Designing a minibinder for a Pcc1-like subunit

An exposed strand edge offers backbone hydrogen bonds to almost any sequence, so a binder needs its side chains to make the fit specific. Here that edge lies beside a helix that mixes oily residues with positively charged ones. The target is the Pcc1-like subunit of the KEOPS complex from Methanobacteriales. Every structure below is computed rather than measured, as is every verdict on whether binding rises, falls or holds.

Target sequence: MKPQRIQGEFQIQLEDEKTAHIIWKAIKPEIENSPSTRSKMKMKREDKIIILKIESKDSTAFRAAMNSTLRWIKLAYDIIKLAKGDKLWNFQKTSNTN

Starting binder: DIIEDILDLAFLNQANFRFKIKIIDDGETITITARIIRNDDNGKKILIVIRIKKNGKEIKKQVEEFDEDEDVYEKYKDFLLKVLQ

A model of the two together, with the target as the first chain:
């Protein structure tokens, strides 16, 4: 059974360029300084789109790299979303009842 | 399993998401492309388009549209597991 080669390209369009820039800036060092020898990763930003490229020699390595990196991107996005939205929601909720 | 992981992340991110996965095995190439689009302007709908190509020729295309407030992720996940193995 010959080992596979798996290539993935992920394009994540954020709501604006500022959001994409913040996420790209937060994750870029982890991508560029990764010590993994089983997967190669590249990430760039074009306007409001984050482009992540992963090349791995098998599906196990690909899933590990994909899940780690996409989870970091999701976490950063959720934090930005929480900061924009839940502050207003929590303020309304705490100020009303009495 | 790879697709399942991606779909779980994409729905939770609530962002427009596209991916292309190319698997090269014994001279055979399988390409999976997907677009997951959240359309706020037309209401709370999620459009999922998946295309599978074998050696450059499209062998499957799946298009599904869901309301955001349905249990759409579990239903579509089960379908994809059957189709994509």
């Amino acid at each position: 059974m010959k080992p596979q080669r798996i290539q993935g390209e992920f394009q994540i369009q954020l709501e604006d360029e500022k959001t994409a820039h913040i996420i790209w800036k937060a994750i870029k060092p982890e991508i560029e300084n990764s010590p993994s020898t089983r997967s190669k990763m590249k990430m760039k930003r074009e306007d409001k789109i984050i482009i992540l490229k992963i090349e791995s020699k098998d599906s196990t390595a690909f899933r590990a790299a994909m899940n780690s990196t996409l989870r970091w991107i999701k976490l950063a996005y959720d934090i930005i979303k929480l900061a924009k939205g839940d502050k207003l929601w929590n303020f309304q909720k705490t100020s009303n009842t009495n | 399993d790879i697709i399942e992981d991606i779909l779980d992340l994409a729905f939770l991110n609530q962002a427009n998401f596209r991916f292309k996965i190319k698997i090269i095995d014994d001279g055979e190439t399988i390409t999976i492309t997907a677009r997951i689009i959240r359309n706020d302007d037309n209401g709370k709908k999620i459009l999922i388009v998946i295309r599978i190509k074998k050696n450059g020729k499209e062998i499957k295309k799946q298009v599904e549209e869901f309301d955001e407030d349905e249990d759409v992720y579990e239903k579509y996940k089960d379908f994809l597991l059957k189709v994509l193995q």

The 85-residue binder lays its first strand along the target's edge strand and its first helix against the target's helix. Each mutant is compared with the parent sequence, the best design so far. Residues belong to the binder unless labelled as the target's.

Does I6F+F17Y+I21M reduce the binder's affinity for the target? Result: No, predicted affinity stays about level, and the parent sequence stands. The pose changes, though. Strand position 17 leaves target F10 and I12 for target E15, and position 21 trades target F62 for F10, while helix position 6 keeps its partners. The strand pairing slips by two residues, apparently finding a comparable fit.

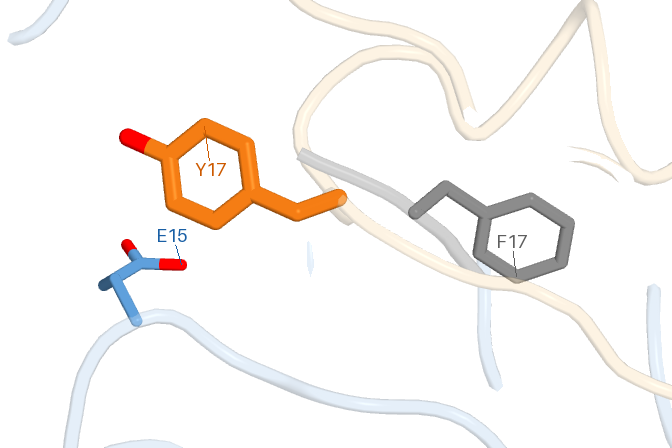
F17Y near target E15, with the old binder laid onto the new pose, the old side chain gray, the new one orange and the target blue. Only one of the repeated predictions is pictured each time, with dashes for its possible hydrogen bonds; the text goes by what most predictions agree on, which may be fewer bonds.

Would A15V+Q62E tighten or loosen the grip on the target? Result: Tighten it, by prediction, and this mutant becomes the parent sequence. Loop residue V15 only grazes target I12, Q13 and L14, as alanine did, and position 62, on the fourth strand, makes no lasting contact. L9 even loses target K74, so the contacts leave the gain unexplained.

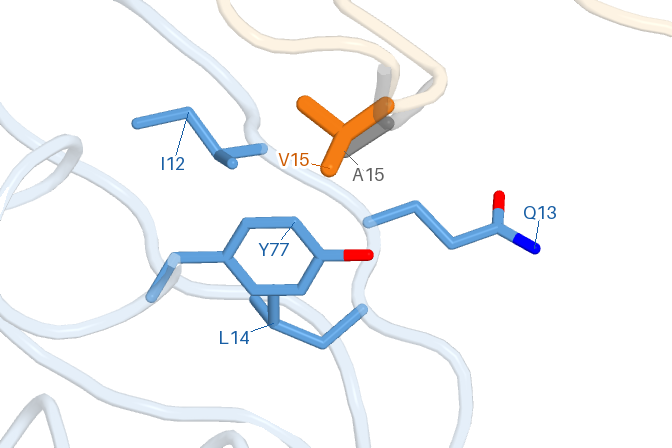
A15V beside target I12, Q13, L14 and Y77.

Does N16V+K22T favour or disfavour binding? Result: It disfavours predicted binding and is dropped. Both strand positions keep their backbone hydrogen bonds, to target Q13 and Q7 respectively. Valine and threonine generally suit strands, and nothing in the contacts accounts for the loss.

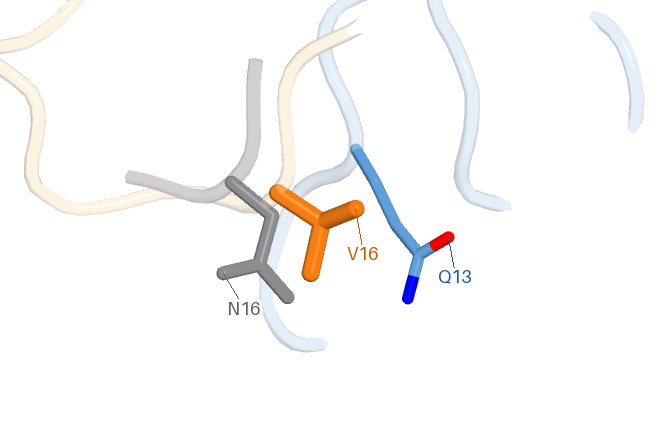
N16V beside target Q13.

Does F17V+K22E+D26Y reduce affinity? Result: Yes, the computed affinity falls, so the parent sequence stays. E22 adds a hydrogen bond to target Q7, and loop residue Y26 reaches target M1. However, valine gives up the ring's packing against target F10 and I12, and I2 loses the target helix. The lost hydrophobic contact may outweigh these additions.

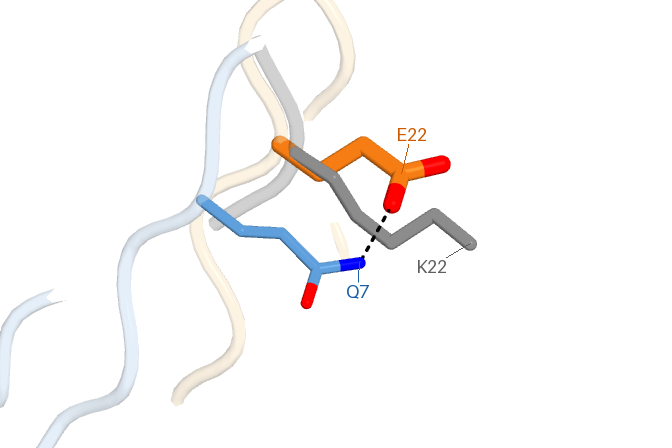
K22E beside target Q7.

Would Q14N+K22I+D25R tighten or loosen the grip? Result: Loosen it, in the model, and the edits are discarded. Loop position 14 moves from brushing target Y77 to brushing target Q13, L14 and E15. I22 keeps the backbone bond to target Q7, and R25 rests on target Q4 as aspartate did. Such small differences offer no clear cause.

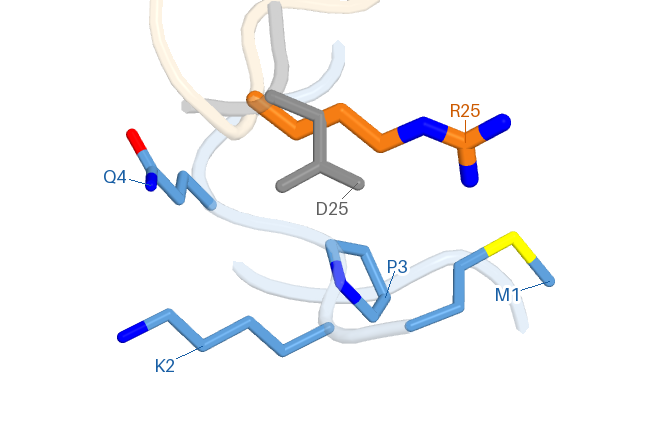
D25R beside target M1, K2, P3 and Q4.

Does I6V+R18L+D25R favour or disfavour binding? Result: It favours predicted binding, giving a new parent sequence. The smaller V6 still touches target F10 and M66, L18 keeps the backbone bond to target Q11, and position 25 stays on target Q4. Unchanged partners leave the cause open. D25R also appeared in the previous, weaker mutant, a reminder that grouped edits share one verdict.

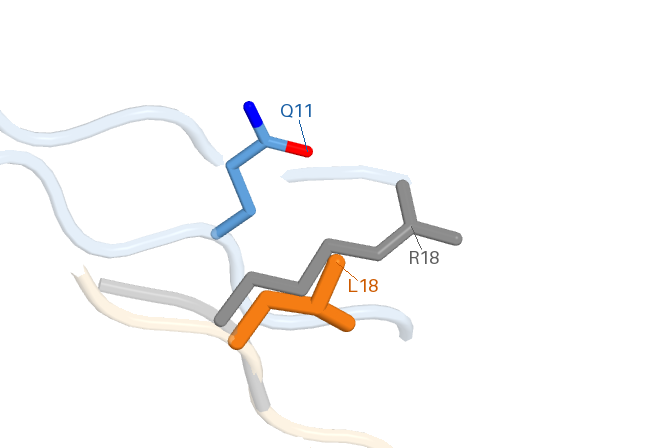
R18L beside target Q11.

Does V15F+F19K+R25Q reduce affinity? Result: Yes, it is predicted to, and none of the edits is kept. F15 extends its packing from target Y77 to target I12 and L14, and Q25 hydrogen-bonds to target Q4. But strand position 19 now sets a charged lysine against the ring of target F10, plausibly a poor match, while V6 loses that ring and L9 loses target L70.

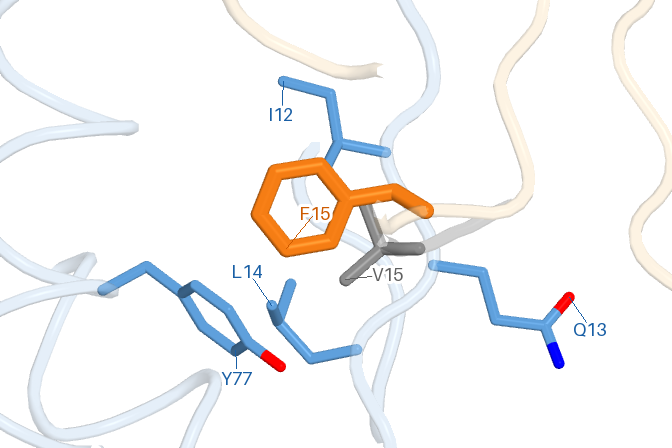
V15F among target I12, Q13, L14 and Y77.

Would L12R+F19Y+R25L tighten or loosen the grip? Result: Loosen it greatly, by prediction, so the parent sequence holds. The pose shifts: helix position 12 leaves target K74, position 19 leaves target F10, and L25 only skims target Q4. Repulsion between the new arginine and target K74 could contribute.

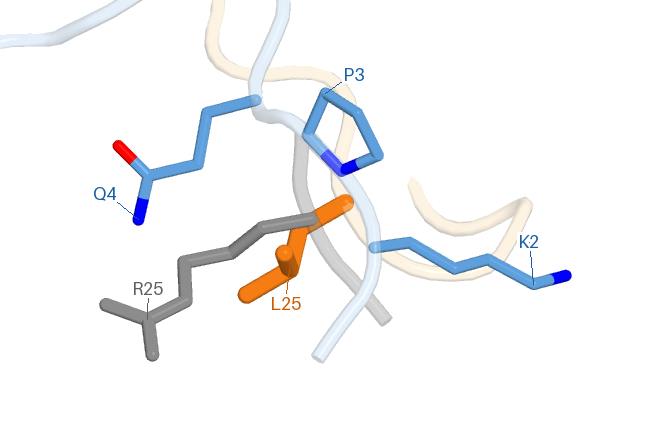
R25L near target K2, P3 and Q4.

Does F19Y+K20N+Y73S favour or disfavour binding? Result: It disfavours modelled binding and is set aside. Y19 stays on target F10 this time, and N20 keeps the backbone bond to target E9. S73, in the second helix, loses tyrosine's contact with target F91, while I2 and V6 shed hydrophobic contacts. Tyrosine's hydroxyl may fit poorly at position 19, though this mutant cannot isolate that.

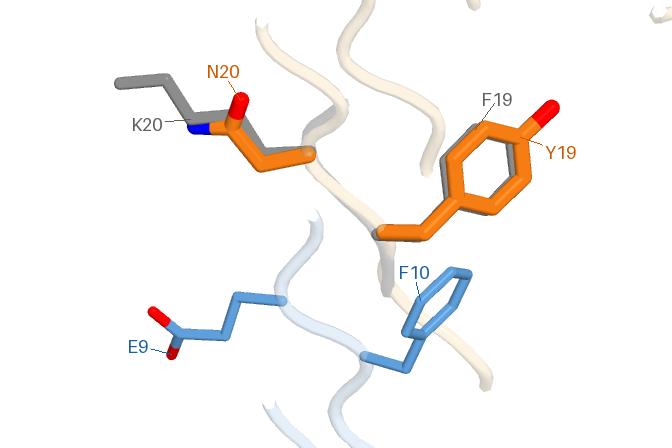
K20N and F19Y beside target E9 and F10.

Does D1S+L12Q+K22T reduce affinity? Result: No, it raises predicted affinity, and all three edits enter the parent sequence. The partners stay the same: the terminal S1 grazes target R63, Q12 lies against target K74, and T22 pairs with target Q7. Neutral, polar glutamine may suit a lysine neighbour better than leucine or arginine does, but the contacts do not settle it.

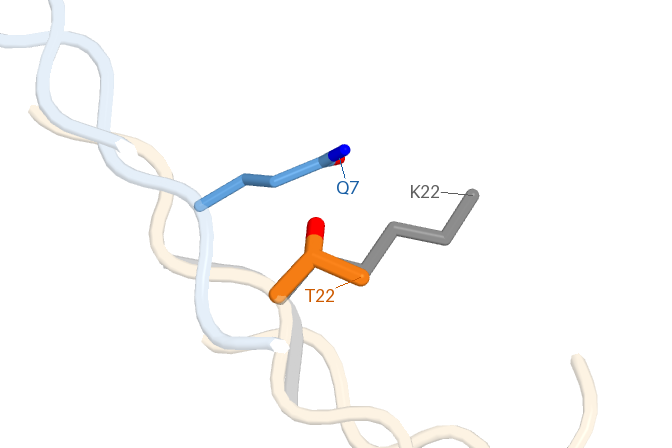
K22T beside target Q7.

Would I2P+D5Y+L18R tighten or loosen the grip? Result: Loosen it sharply, in the prediction, and the mutant is dropped. In the first helix, I2 nestled among target I6, S59, F62, R63 and M66, while D5 formed a salt bridge with target R63 and a hydrogen bond with target N67. In the shifted pose, P2 meets target M66 and N67, and Y5 meets target L70, R71 and K74. R18 keeps its strand pairing, suggesting that the trouble lies with the helix.

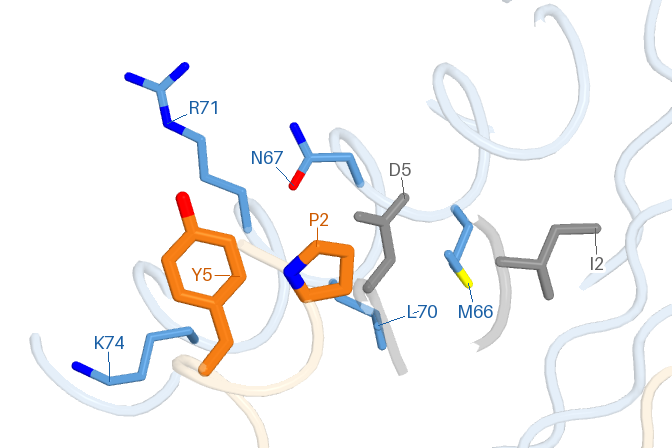
I2P and D5Y near target M66, N67, L70, R71 and K74, with the old binder laid onto the new pose.

Does I2P+D5Y+N16V favour or disfavour binding? Result: It strongly disfavours computed binding, leaving the parent sequence in place. V16 keeps its backbone bond to target Q13 but stops packing against it. The pose shifts again, with P2 on target N67, Y5 on target R71 and K74, and V6 and L9 off their hydrophobic partners. The repeat points to the shared helix edits without separating them.

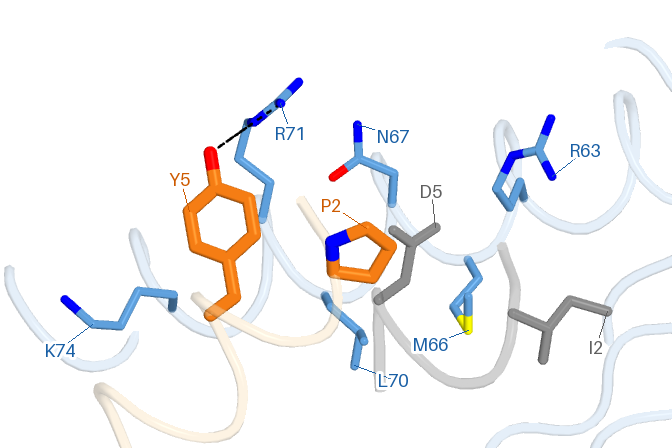
I2P and D5Y near target R63, M66, N67, L70, R71 and K74, with the old binder laid onto the new pose.

Does F17V+L18R+L84F reduce affinity? Result: Yes, the predicted drop is large, and the edits are discarded. F17 spanned target F10, I12 and L70, linking the target's strand and helix, whereas valine just brushes target Q11 and I12. R18 stays paired, and position 84, in the second helix, remains out of contact. The missing ring is the likeliest cause.

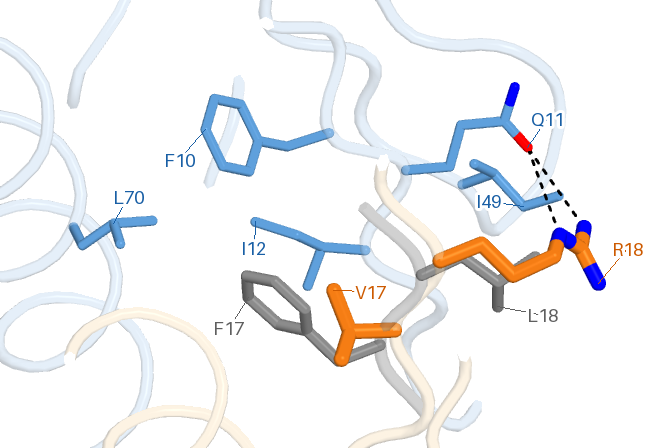
F17V and L18R near target F10, Q11, I12, I49 and L70.

Would D5Y+F17V+L18R tighten or loosen the grip? Result: It is expected to loosen it substantially, so the parent sequence remains. Y5 exchanges the polar bonds with target R63 and N67 for packing on target R71, and V17 merely grazes target Q11. R18 retains its backbone bond. Weakening helix and strand together probably explains the fall.

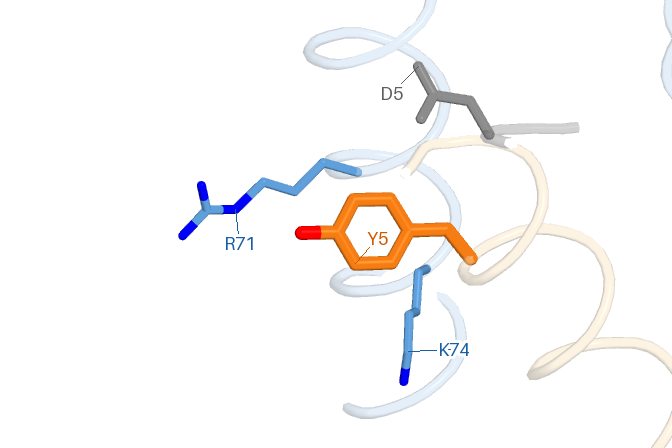
D5Y near target R71 and K74, with the old binder laid onto the new pose.

Does F19M+K20L+R25Q favour or disfavour binding? Result: It heavily disfavours predicted binding and is not kept. M19 still touches target F10, L20 still pairs with target E9, and Q25 gains a hydrogen bond to target Q4, though F17 loses target L70. Flexible methionine may support this cluster less well than a ring, but the contacts hardly explain so large a drop.

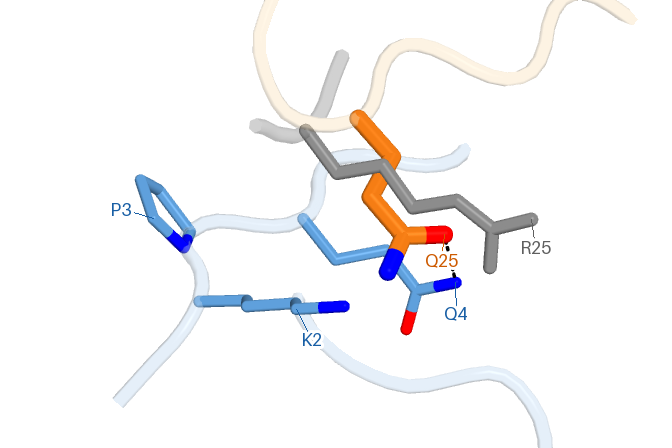
R25Q beside target K2, P3 and Q4.

Does N13D+F17Q+L18M reduce affinity? Result: Yes, steeply in the model, and the parent sequence is unchanged. Loop position 13 loses target K74 despite gaining the opposite charge. M18 adds packing on target Q11, but Q17 gives up the packing against target F10, I12 and L70. A polar amide seems a poor substitute for phenylalanine on this oily patch.

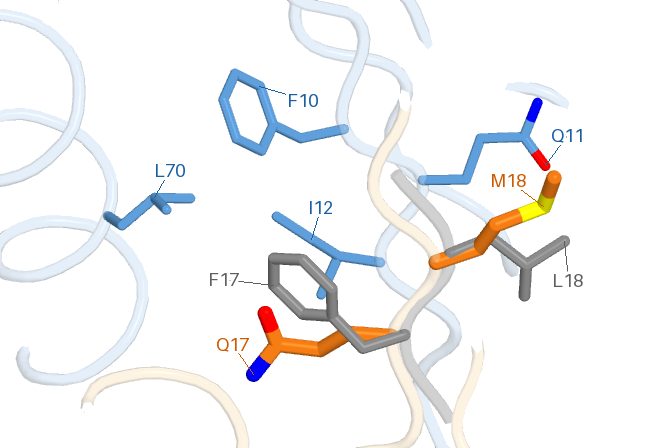
F17Q and L18M near target F10, Q11, I12 and L70.

The best design carries D1S+I6V+L12Q+A15V+R18L+K22T+D25R+Q62E. It is predicted to bind far better than the starting binder, with a confidently modelled interface.

Final binder: SIIEDVLDLAFQNQVNFLFKITIIRDGETITITARIIRNDDNGKKILIVIRIKKNGKEIKKEVEEFDEDEDVYEKYKDFLLKVLQ

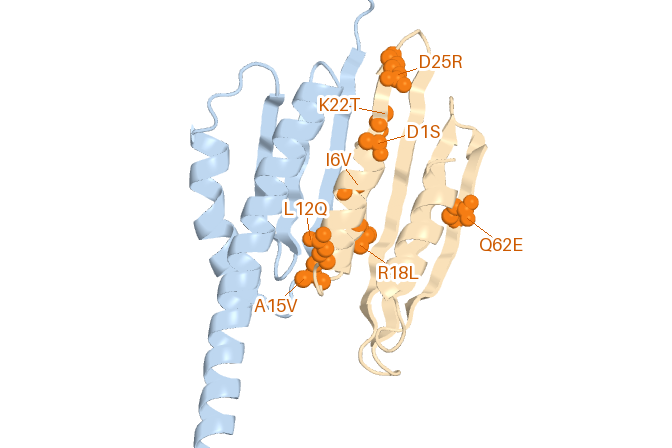
The final complex, with the target pale blue, the binder pale orange and side chains that differ from the start as orange spheres.

The predictions favour a strand whose positions 16, 18, 20, 22 and 24 pair by backbone with target Q13, Q11, E9, Q7 and R5. The intervening side chains should be hydrophobic: phenylalanines at 17 and 19 against target F10, and isoleucines at 21 and 23 against target F62 and I6. In the helix, they favour branched hydrophobic residues at 2, 6 and 9, an aspartate at 5 for target R63 and N67, and neutral polar residues at 12 and the adjoining 13 beside target K74.

The changes to avoid, inferred from grouped edits, are valine or glutamine at 17, replacing phenylalanine at 19, arginine at 12, and tyrosine at 5, with or without proline at 2. Extra contacts at the rim do not rescue predicted binding when the central packing suffers.